# Designing a nanobody against a ComGF family competence protein

The target is a ComGF family competence protein from Psychrobacillus.

Target sequence: MVLIMWSLYTTEKKVTDPQEVEWGLFIQYVEAYLNNVDSIMVQKSQPGIRFIKEGEEFDVEYASNVIRKQKNRLGNEPLLLNVQALKVSMEGQNITFFVTFFNGQQKEHTMYVTYSK

Starting nanobody, numbered sequentially along the chain: QVQLVESGGGLVQAGGSLRLSCAASGYTSSIFAMGWFRQAPGKEREGVAAMREAFGLTLYADSVKGRFTISRDKGKNTVYLQMDSLKPEDTATYYCAALASDPSGYWGYQWGQGTQVTVSS

Folding the sequences together gives this model.
């Protein structure tokens, strides 16, 4: 799934910039967590998402100059570096991340969320 | 700053195998990710494989999936690219790249000098 997403994201254009690779790794990581979630929301107090998966709470959110993950509101696991800004929107089961990096580049990706029964 | 040294390139017949190594040396506070890019004469540089240090998460270009494997030596800042079932179109200069911090906490990409891989038919 994630390898296909990296391919689709870069299929018609070879990846020539290491930031594209970093982006692909980030997307692969987040998408792996968005299958069979119990619940998910876009955060209100800061840019990010909060989701429950297998009874545990996860945050994927902007913090300082990175996008980070927390588990049960603990930890500071960086997922994407050199981030100037994150915007997140959700429409139905689609979550879109808009990211601006300090070099001015912007990346956008829409992920499909599936829920547990 | 981190310095990256590639090794393991060479001439190999189609269908053969090579293993590239990339050793990171010099001062660094951490390495976030490492990977391989390649560039053939007259072509754009392209990403080949990458891995995230923290999770063993890997990513491959479609053209090398199932043939190339990226790995690391946990005790060293060394990443490897095992290249199997090599094809003439894999001929290129292969570059190691790392996303690493310096002592001031700034994150940046570092590049090796490259190692040549030539696959003859």
């Amino acid at each position: 799934m994630v390898l296909i997403m990296w391919s689709l994201y870069t299929t018609e254009k070879k990846v020539t910039d290491p930031q594209e690779v970093e982006w692909g790794l980030f997307i692969q990581y987040v998408e792996a967590y968005l299958n069979n979630v119990d619940s998910i929301m876009v955060q209100k107090s800061q840019p990010g998402i909060r989701f429950i998966k297998e009874g545990e709470e996860f945050d994927v959110e902007y913090a300082s100059n990175v996008i980070r993950k927390q588990k049960n509101r603990l930890g500071n696991e960086p997922l994407l570096l050199n981030v100037q800004a994150l915007k997140v929107s959700m429409e139905g089961q689609n979550i879109t991340f808009f990211v601006t990096f300090f070099n001015g580049q912007q990346k956008e990706h829409t992920m499909y969320v599936t829920y547990s029964k | 700053q981190v310095q990256l040294v590639e090794s393991g390139g060479g001439l190999v017949q189609a269908g053969g195998s090579l293993r590239l190594s990339c050793a990171a040396s010099g001062y660094t506070s951490s390495i976030f990710a490492m990977g391989w890019f390649r560039q053939a004469p007259g072509k754009e540089r392209e990403g080949v494989a990458a891995m995230r240090e923290a999770f063993g998460l890997t990513l491959y270009a479609d053209s090398v999936k199932g043939r190339f494997t990226i790995s690391r030596d946990k005790g060293k800042n060394t990443v490897y690219l095992q290249m199997d079932s090599l094809k003439p179109e894999d001929t290129a200069t292969y570059y190691c790249a790392a996303l690493a911090s310096d002592p001031s906490g700034y994150w940046g990409y570092q590049w090796g000098q490259g190692t040549q891989v030539t696959v003859s038919s």

Everything said here about structures and binding comes from computation rather than measurement.

Round 1. The binder mutations F32Y/R52T/Y106R give a predicted regression from the starting design. Originally, F32 in CDR1 lies against target P78, L79 and L81, R52 in CDR2 hydrogen-bonds to the P78 backbone, and Y106 in CDR3 makes no consistent contact. The variant cannot be placed reliably on the target, and the three mutations cannot be judged separately. The starting sequence remains the working design.

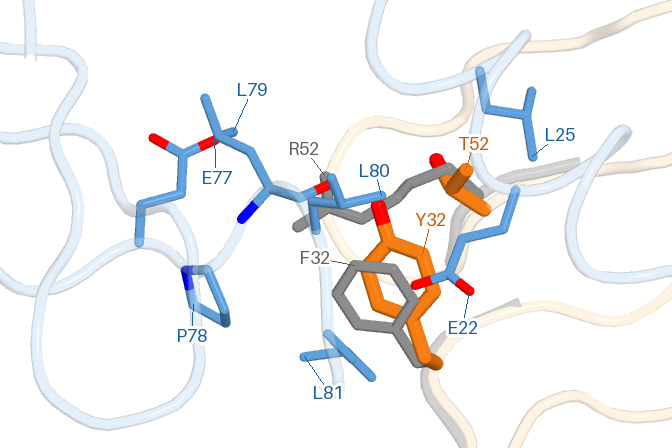
F32Y and R52T, overlaid on the earlier pose near target E22, L25 and P78 to L81, with old side chains gray, new ones orange and target residues blue. Dashes in these pictures mark polar contacts in a single prediction; some don't hold up in repeat predictions, and the text doesn't count them.

Round 2. Against the working design, F55M/L59F/P103G wins on predicted affinity. In CDR2, M55 keeps the contact with target Y29 and trades E77 for L79, while F59 meets V15 and V21 where leucine met W6, G24 and L25. CDR3 position 103 makes no lasting contact in either form. An aromatic ring plausibly suits the two valines, and the gain comes despite lost hydrogen bonds from binder T58 and Y109, but no mutation can take sole credit. All three are carried forward.

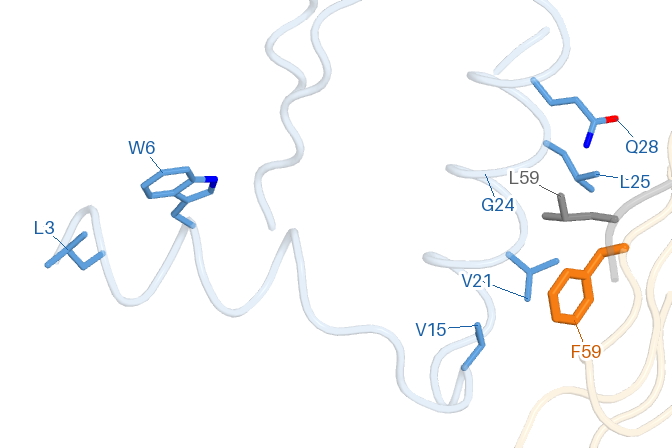
L59F beside target W6, V15, V21, G24 and L25.

Round 3. The F32Y variant is expected to bind less tightly than the working design. Tyrosine adds only a hydroxyl to the ring that rests on target P78, L79 and L81, yet the model no longer settles on a pose. This nonpolar patch probably offers little to repay the burial of a polar group. F32 stays.

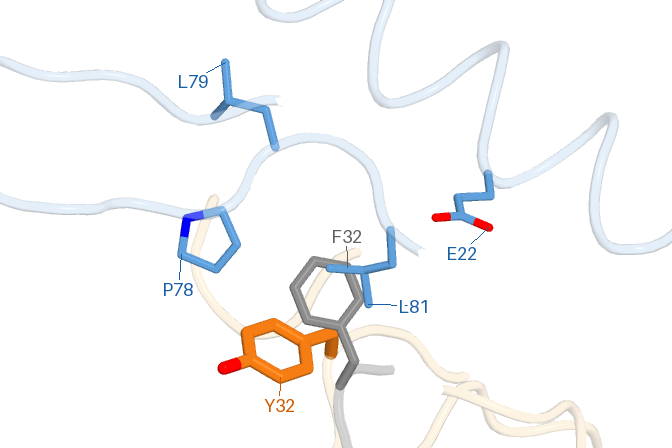
F32Y beside target E22, P78, L79 and L81.

Round 4. L57V/F59A appears, by prediction, highly detrimental to binding. Binder L57 in CDR2 covers L25, Q28 and Y29 on the target helix, and F59 covers V15 and V21. Both replacements are smaller, and the variant's position on the target becomes uncertain. Lost nonpolar contact is a likely cause, though either site could be responsible. The pair is discarded.

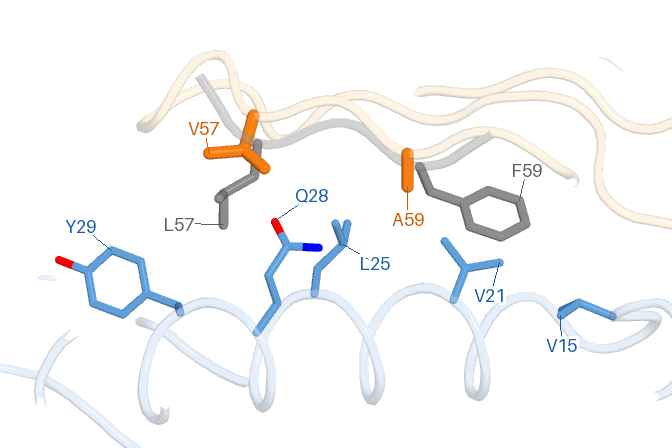
L57V and F59A, overlaid on the earlier pose near target V15, V21, L25, Q28 and Y29.

Round 5. Next to the working design, the Y109F variant binds far worse in the model, with no dependable pose. This CDR3 tyrosine contacts only target P18 in the working design, which phenylalanine could also do, so the current contacts do not explain the loss. In the starting design, however, Y109 hydrogen-bonds to target E22, suggesting that the missing hydroxyl matters. Y109 is retained.

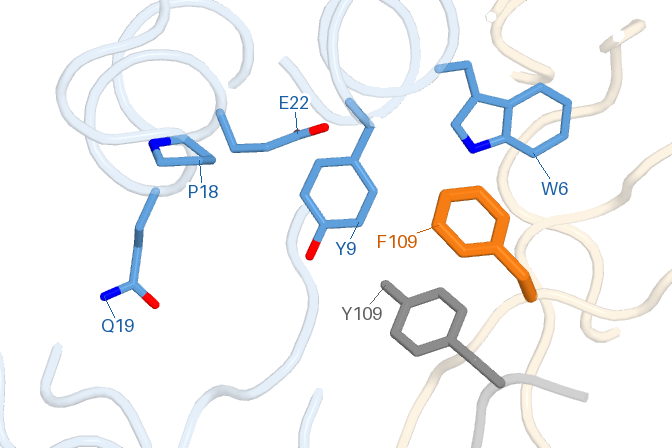
Y109F beside target P18, Q19 and E22.

Round 6. The predicted affinity of R52T/M55L/Y106R is much lower than that of the working design. Binder R52 lies along target L25 and L79 and hydrogen-bonds to the backbone of P78 and L79. M55 meets Y29 and L79, and Y106 grazes N82. No clear arrangement emerges for the variant. R52T and Y106R also feature in round 1, but neither is isolated. The working design stands.

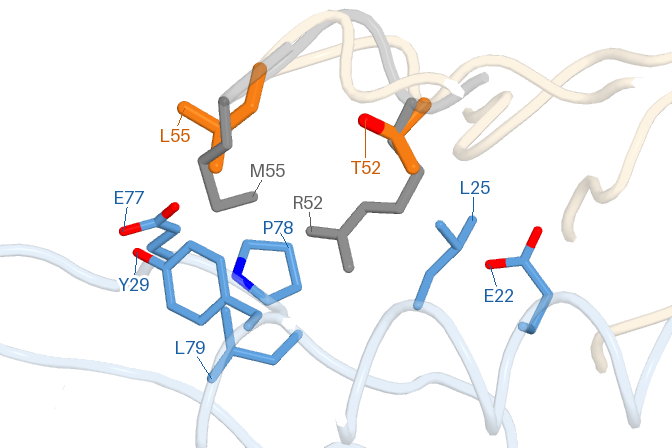
R52T and M55L, overlaid on the earlier pose near target L25, Y29, P78 and L79.

Round 7. R52S brings no appreciable change in predicted binding. Serine loses the arginine's contact with target L25 and L79 and its hydrogen bonds to the target backbone. Elsewhere, binder M55 reaches L25, the G105 backbone bonds to target N65, and Y109 regains its bond to E22. These gains may offset the loss, so arginine seems dispensable in this design. With no advantage to the change, R52 stays.

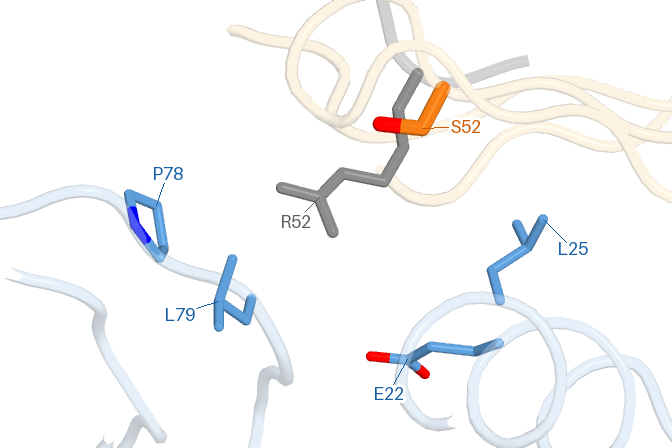
R52S beside target E22, L25, P78 and L79.

Round 8. Against the working design, A54I/L57P comes out ahead on computed affinity. In CDR2, I54 brushes target E77 where alanine made no regular contact, and P57 keeps leucine's partners, L25, Q28 and Y29. Binder M55 loses its hold on Y29. Proline may stiffen the loop while still covering the helix, but the small contact changes do not settle which mutation helps. Both enter the working design.

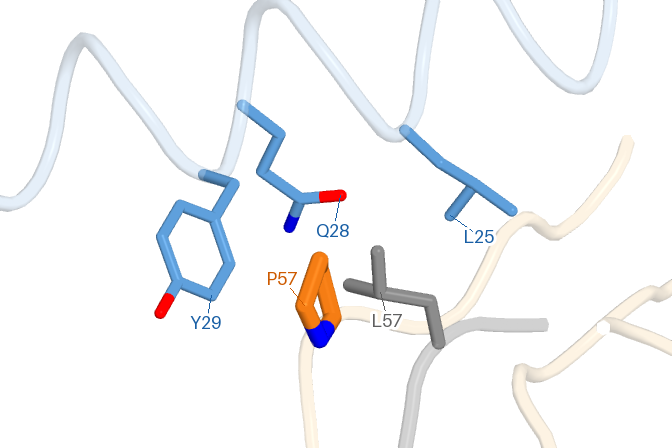
L57P beside target L25, Q28 and Y29.

Round 9. The A50V variant should, by prediction, bind far more tightly than the working design. Alanine at this CDR2 position only skims target V21 and L25, whereas valine sits firmly against V21. Binder I54 also gains contact with Y29 and L79, and framework E44 with T16. The two added methyl groups probably fill a nonpolar gap and help seat the surrounding residues. V50 is carried forward.

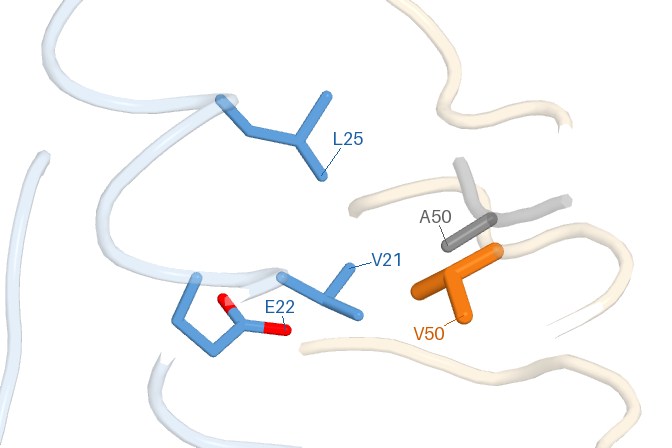
A50V beside target V21, E22 and L25.

Round 10. M55W/L99F/Y109S is predicted to be very damaging to binding. Before the change, binder M55 lightly touches target Y29 and E77, L99 in CDR3 fits against E22 and L81, and Y109 contacts P18 while hydrogen-bonding to E22. The variant has no well-defined pose. The larger rings may crowd the interface, and serine is probably too short to replace tyrosine, but these effects are confounded. None of the mutations is kept.

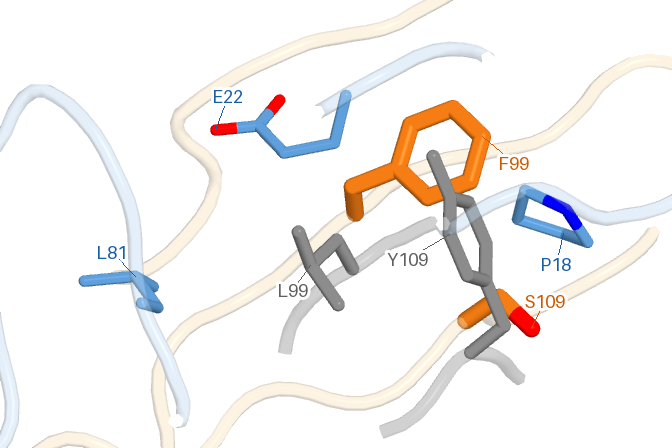
L99F and Y109S beside target P18, E22 and L81.

Round 11. Next to the working design, F32L/L99H/Y109Q is modelled to bind much more weakly, and its placement is unresolved. Binder F32 and L99 both contact target L81, so shrinking one and making the other polar could undermine their shared nonpolar patch. Glutamine can form hydrogen bonds but lacks the ring that Y109 lays against target P18. Any of these could contribute, and all are dropped.

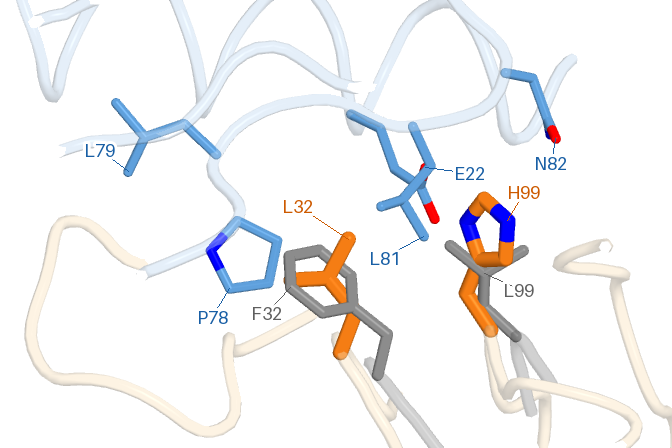
F32L and L99H beside target E22, P78, L79 and L81.

Round 12. With P57F, computed affinity falls far below that of the working design. Phenylalanine still meets target Q28 and Y29 but loses L25, and binder I54 loses L79. Since both leucine and proline reach all three helix residues, the likely problem is the fit of a bulky ring, perhaps together with the loss of proline's constraint on the loop. P57 stays.

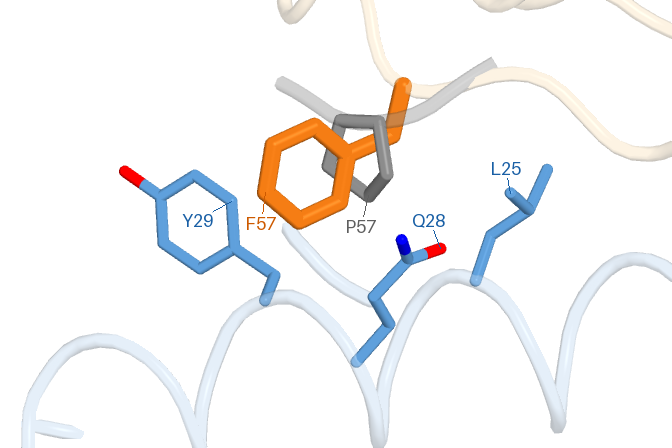
P57F beside target L25, Q28 and Y29.

Round 13. R52Y/Y106L/Y109N is a large predicted step back from the working design. By now, binder R52 forms a salt bridge with target E22, lies against L25 and bonds to the L79 backbone, while Y106 rests on N82 and F102. The variant, which yields no trustworthy pose, removes that positive charge and also replaces Y109, the other polar partner of E22. Leaving E22 unpaired may be costly, though Y106L could contribute too. The mutations are set aside.

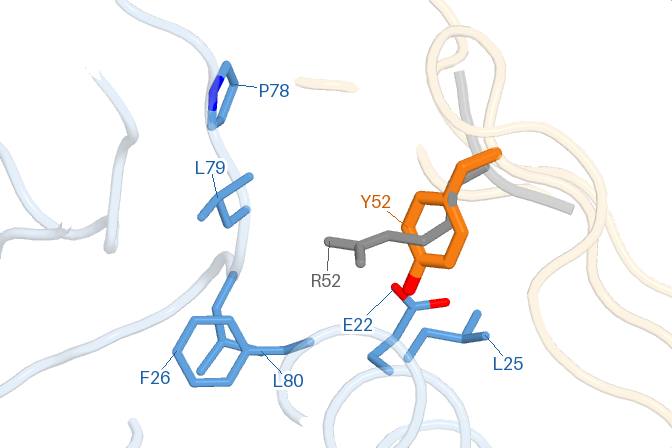
R52Y, overlaid on the earlier pose near target E22, L25, P78 and L79.

Round 14. Against the working design, F32V/T58M loses heavily on predicted affinity. Valine keeps only a faint contact with target L81 where phenylalanine spans P78, L79 and L81. CDR2 position 58 just grazes L25 in either form. Binder R52 and I54 also lose contacts, and new ones from G105 and W107 around target N65 evidently do not compensate. Loss of the ring is the likelier cause, although it is not isolated. Neither mutation is adopted.

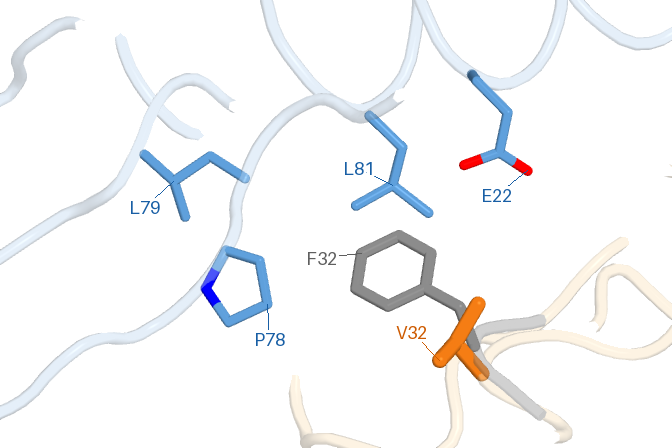
F32V beside target E22, P78, L79 and L81.

Round 15. The P57I/T58G/Y106W variant is expected to bind far less tightly than the working design. I57 retains only slight contact with target L25, G58 stays marginal, and W106 keeps F102 but loses N82. Binder I54 loses Y29 and L79, and F59 loses L25. The pattern suggests a loosened CDR2, which new hydrogen bonds from Y109 to the backbone of target P18 and Q19 fail to offset. The working design is unchanged.

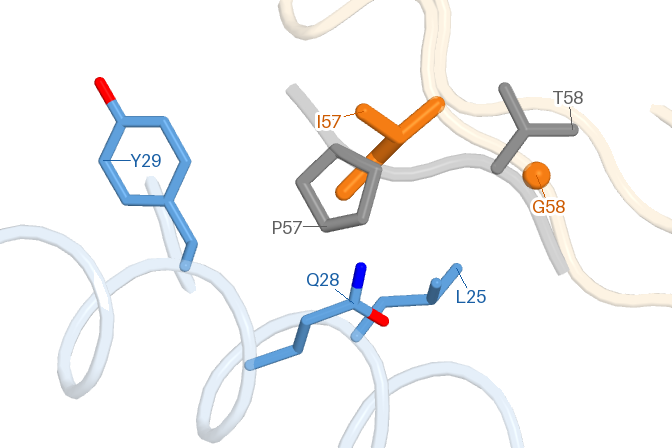
P57I and T58G beside target L25, Q28 and Y29.

Round 16. R52I/P57R appears strongly unfavorable to predicted binding, and the model cannot place the variant with confidence. Isoleucine cannot make the salt bridge to target E22 or the side-chain bond to the L79 backbone. Arginine at 57 brings a long, charged chain to the uncharged surface of L25, Q28 and Y29. Either change could be responsible, and both are rejected.

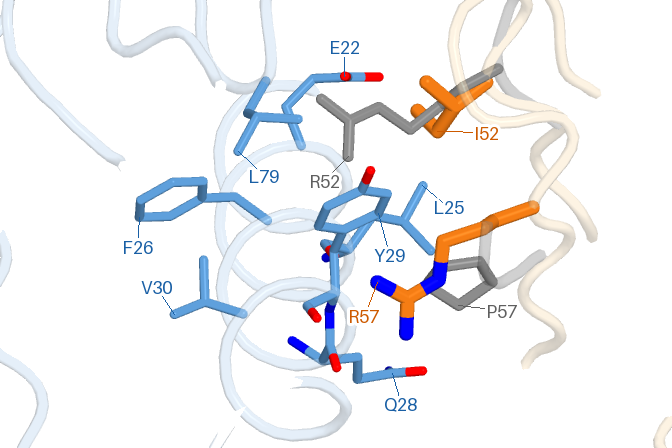
R52I and P57R, overlaid on the earlier pose near target E22, L25, Q28, Y29 and L79.

Round 17. Next to the working design, the L99G variant binds much worse in the prediction. Glycine gives up leucine's contacts with target E22 and L81. Binder F32 and W107 pick up contact with E22, and W107 with N82, while Y106 loses N82. These neighbors seem unable to make up for the missing side chain, and glycine may also make CDR3 too flexible. L99 is retained.

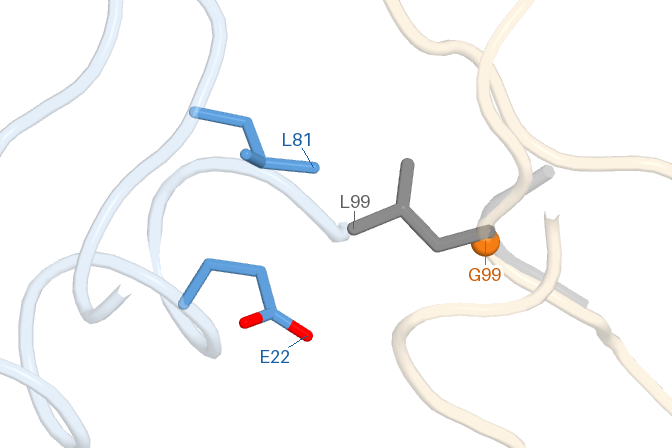
L99G beside target E22 and L81.

Round 18. The modelled affinity of P57D is far lower than that of the working design. Aspartate makes only glancing contact with target L25 and Y29 and loses Q28. Binder R52 loses its salt bridge and I54 its contacts with Y29 and E77, although M55, F59 and D62 gain contacts. A carboxylate probably suits this largely nonpolar surface poorly, and the disturbance seems to spread along CDR2. P57 stays.

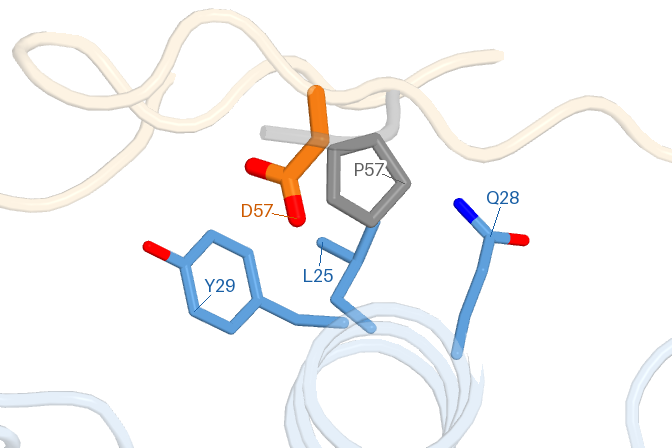
P57D beside target L25, Q28 and Y29.

The best design overall is the one from round 9, carrying A50V/A54I/F55M/L57P/L59F/P103G. It is predicted to bind far better than the starting nanobody, and its interface is modelled with confidence.

Final sequence: QVQLVESGGGLVQAGGSLRLSCAASGYTSSIFAMGWFRQAPGKEREGVAVMREIMGPTFYADSVKGRFTISRDKGKNTVYLQMDSLKPEDTATYYCAALASDGSGYWGYQWGQGTQVTVSS

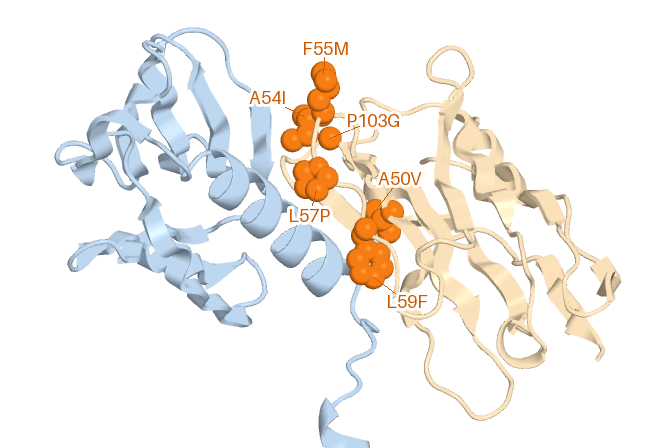
The final complex, with the target pale blue, the binder pale orange and side chains that differ from the start as orange spheres.

The predictions favor close-fitting nonpolar side chains along the target helix from V21 to Y29. Binder position 50 prefers valine to alanine against V21, the clearest single gain. F59 covers target V15, V21 and L25, P57 covers L25, Q28 and Y29, and I54 links Y29 to E77 and L79, although these three arrive in combinations that leave their individual benefits uncertain.

On the target patch of P78, L79 and L81, the predictions favor phenylalanine at binder position 32, with leucine at 99 between L81 and E22. Position 109 favors tyrosine, which offers a ring to P18 and a hydroxyl to E22. Binder R52 also pairs with E22 in the final model, but serine does about as well in an earlier design, so the need for arginine is unproven. Binder Y106 and W107 meet the target around N82, and framework F37, E44, E46, G47 and W111 meet the stretch from K14 to P18. None of these is tested alone.

The changes the predictions most clearly disfavor are adding a hydroxyl at binder position 32, removing the one at 109, deleting the side chain at 99, and placing a bulky ring or a negative charge at 57.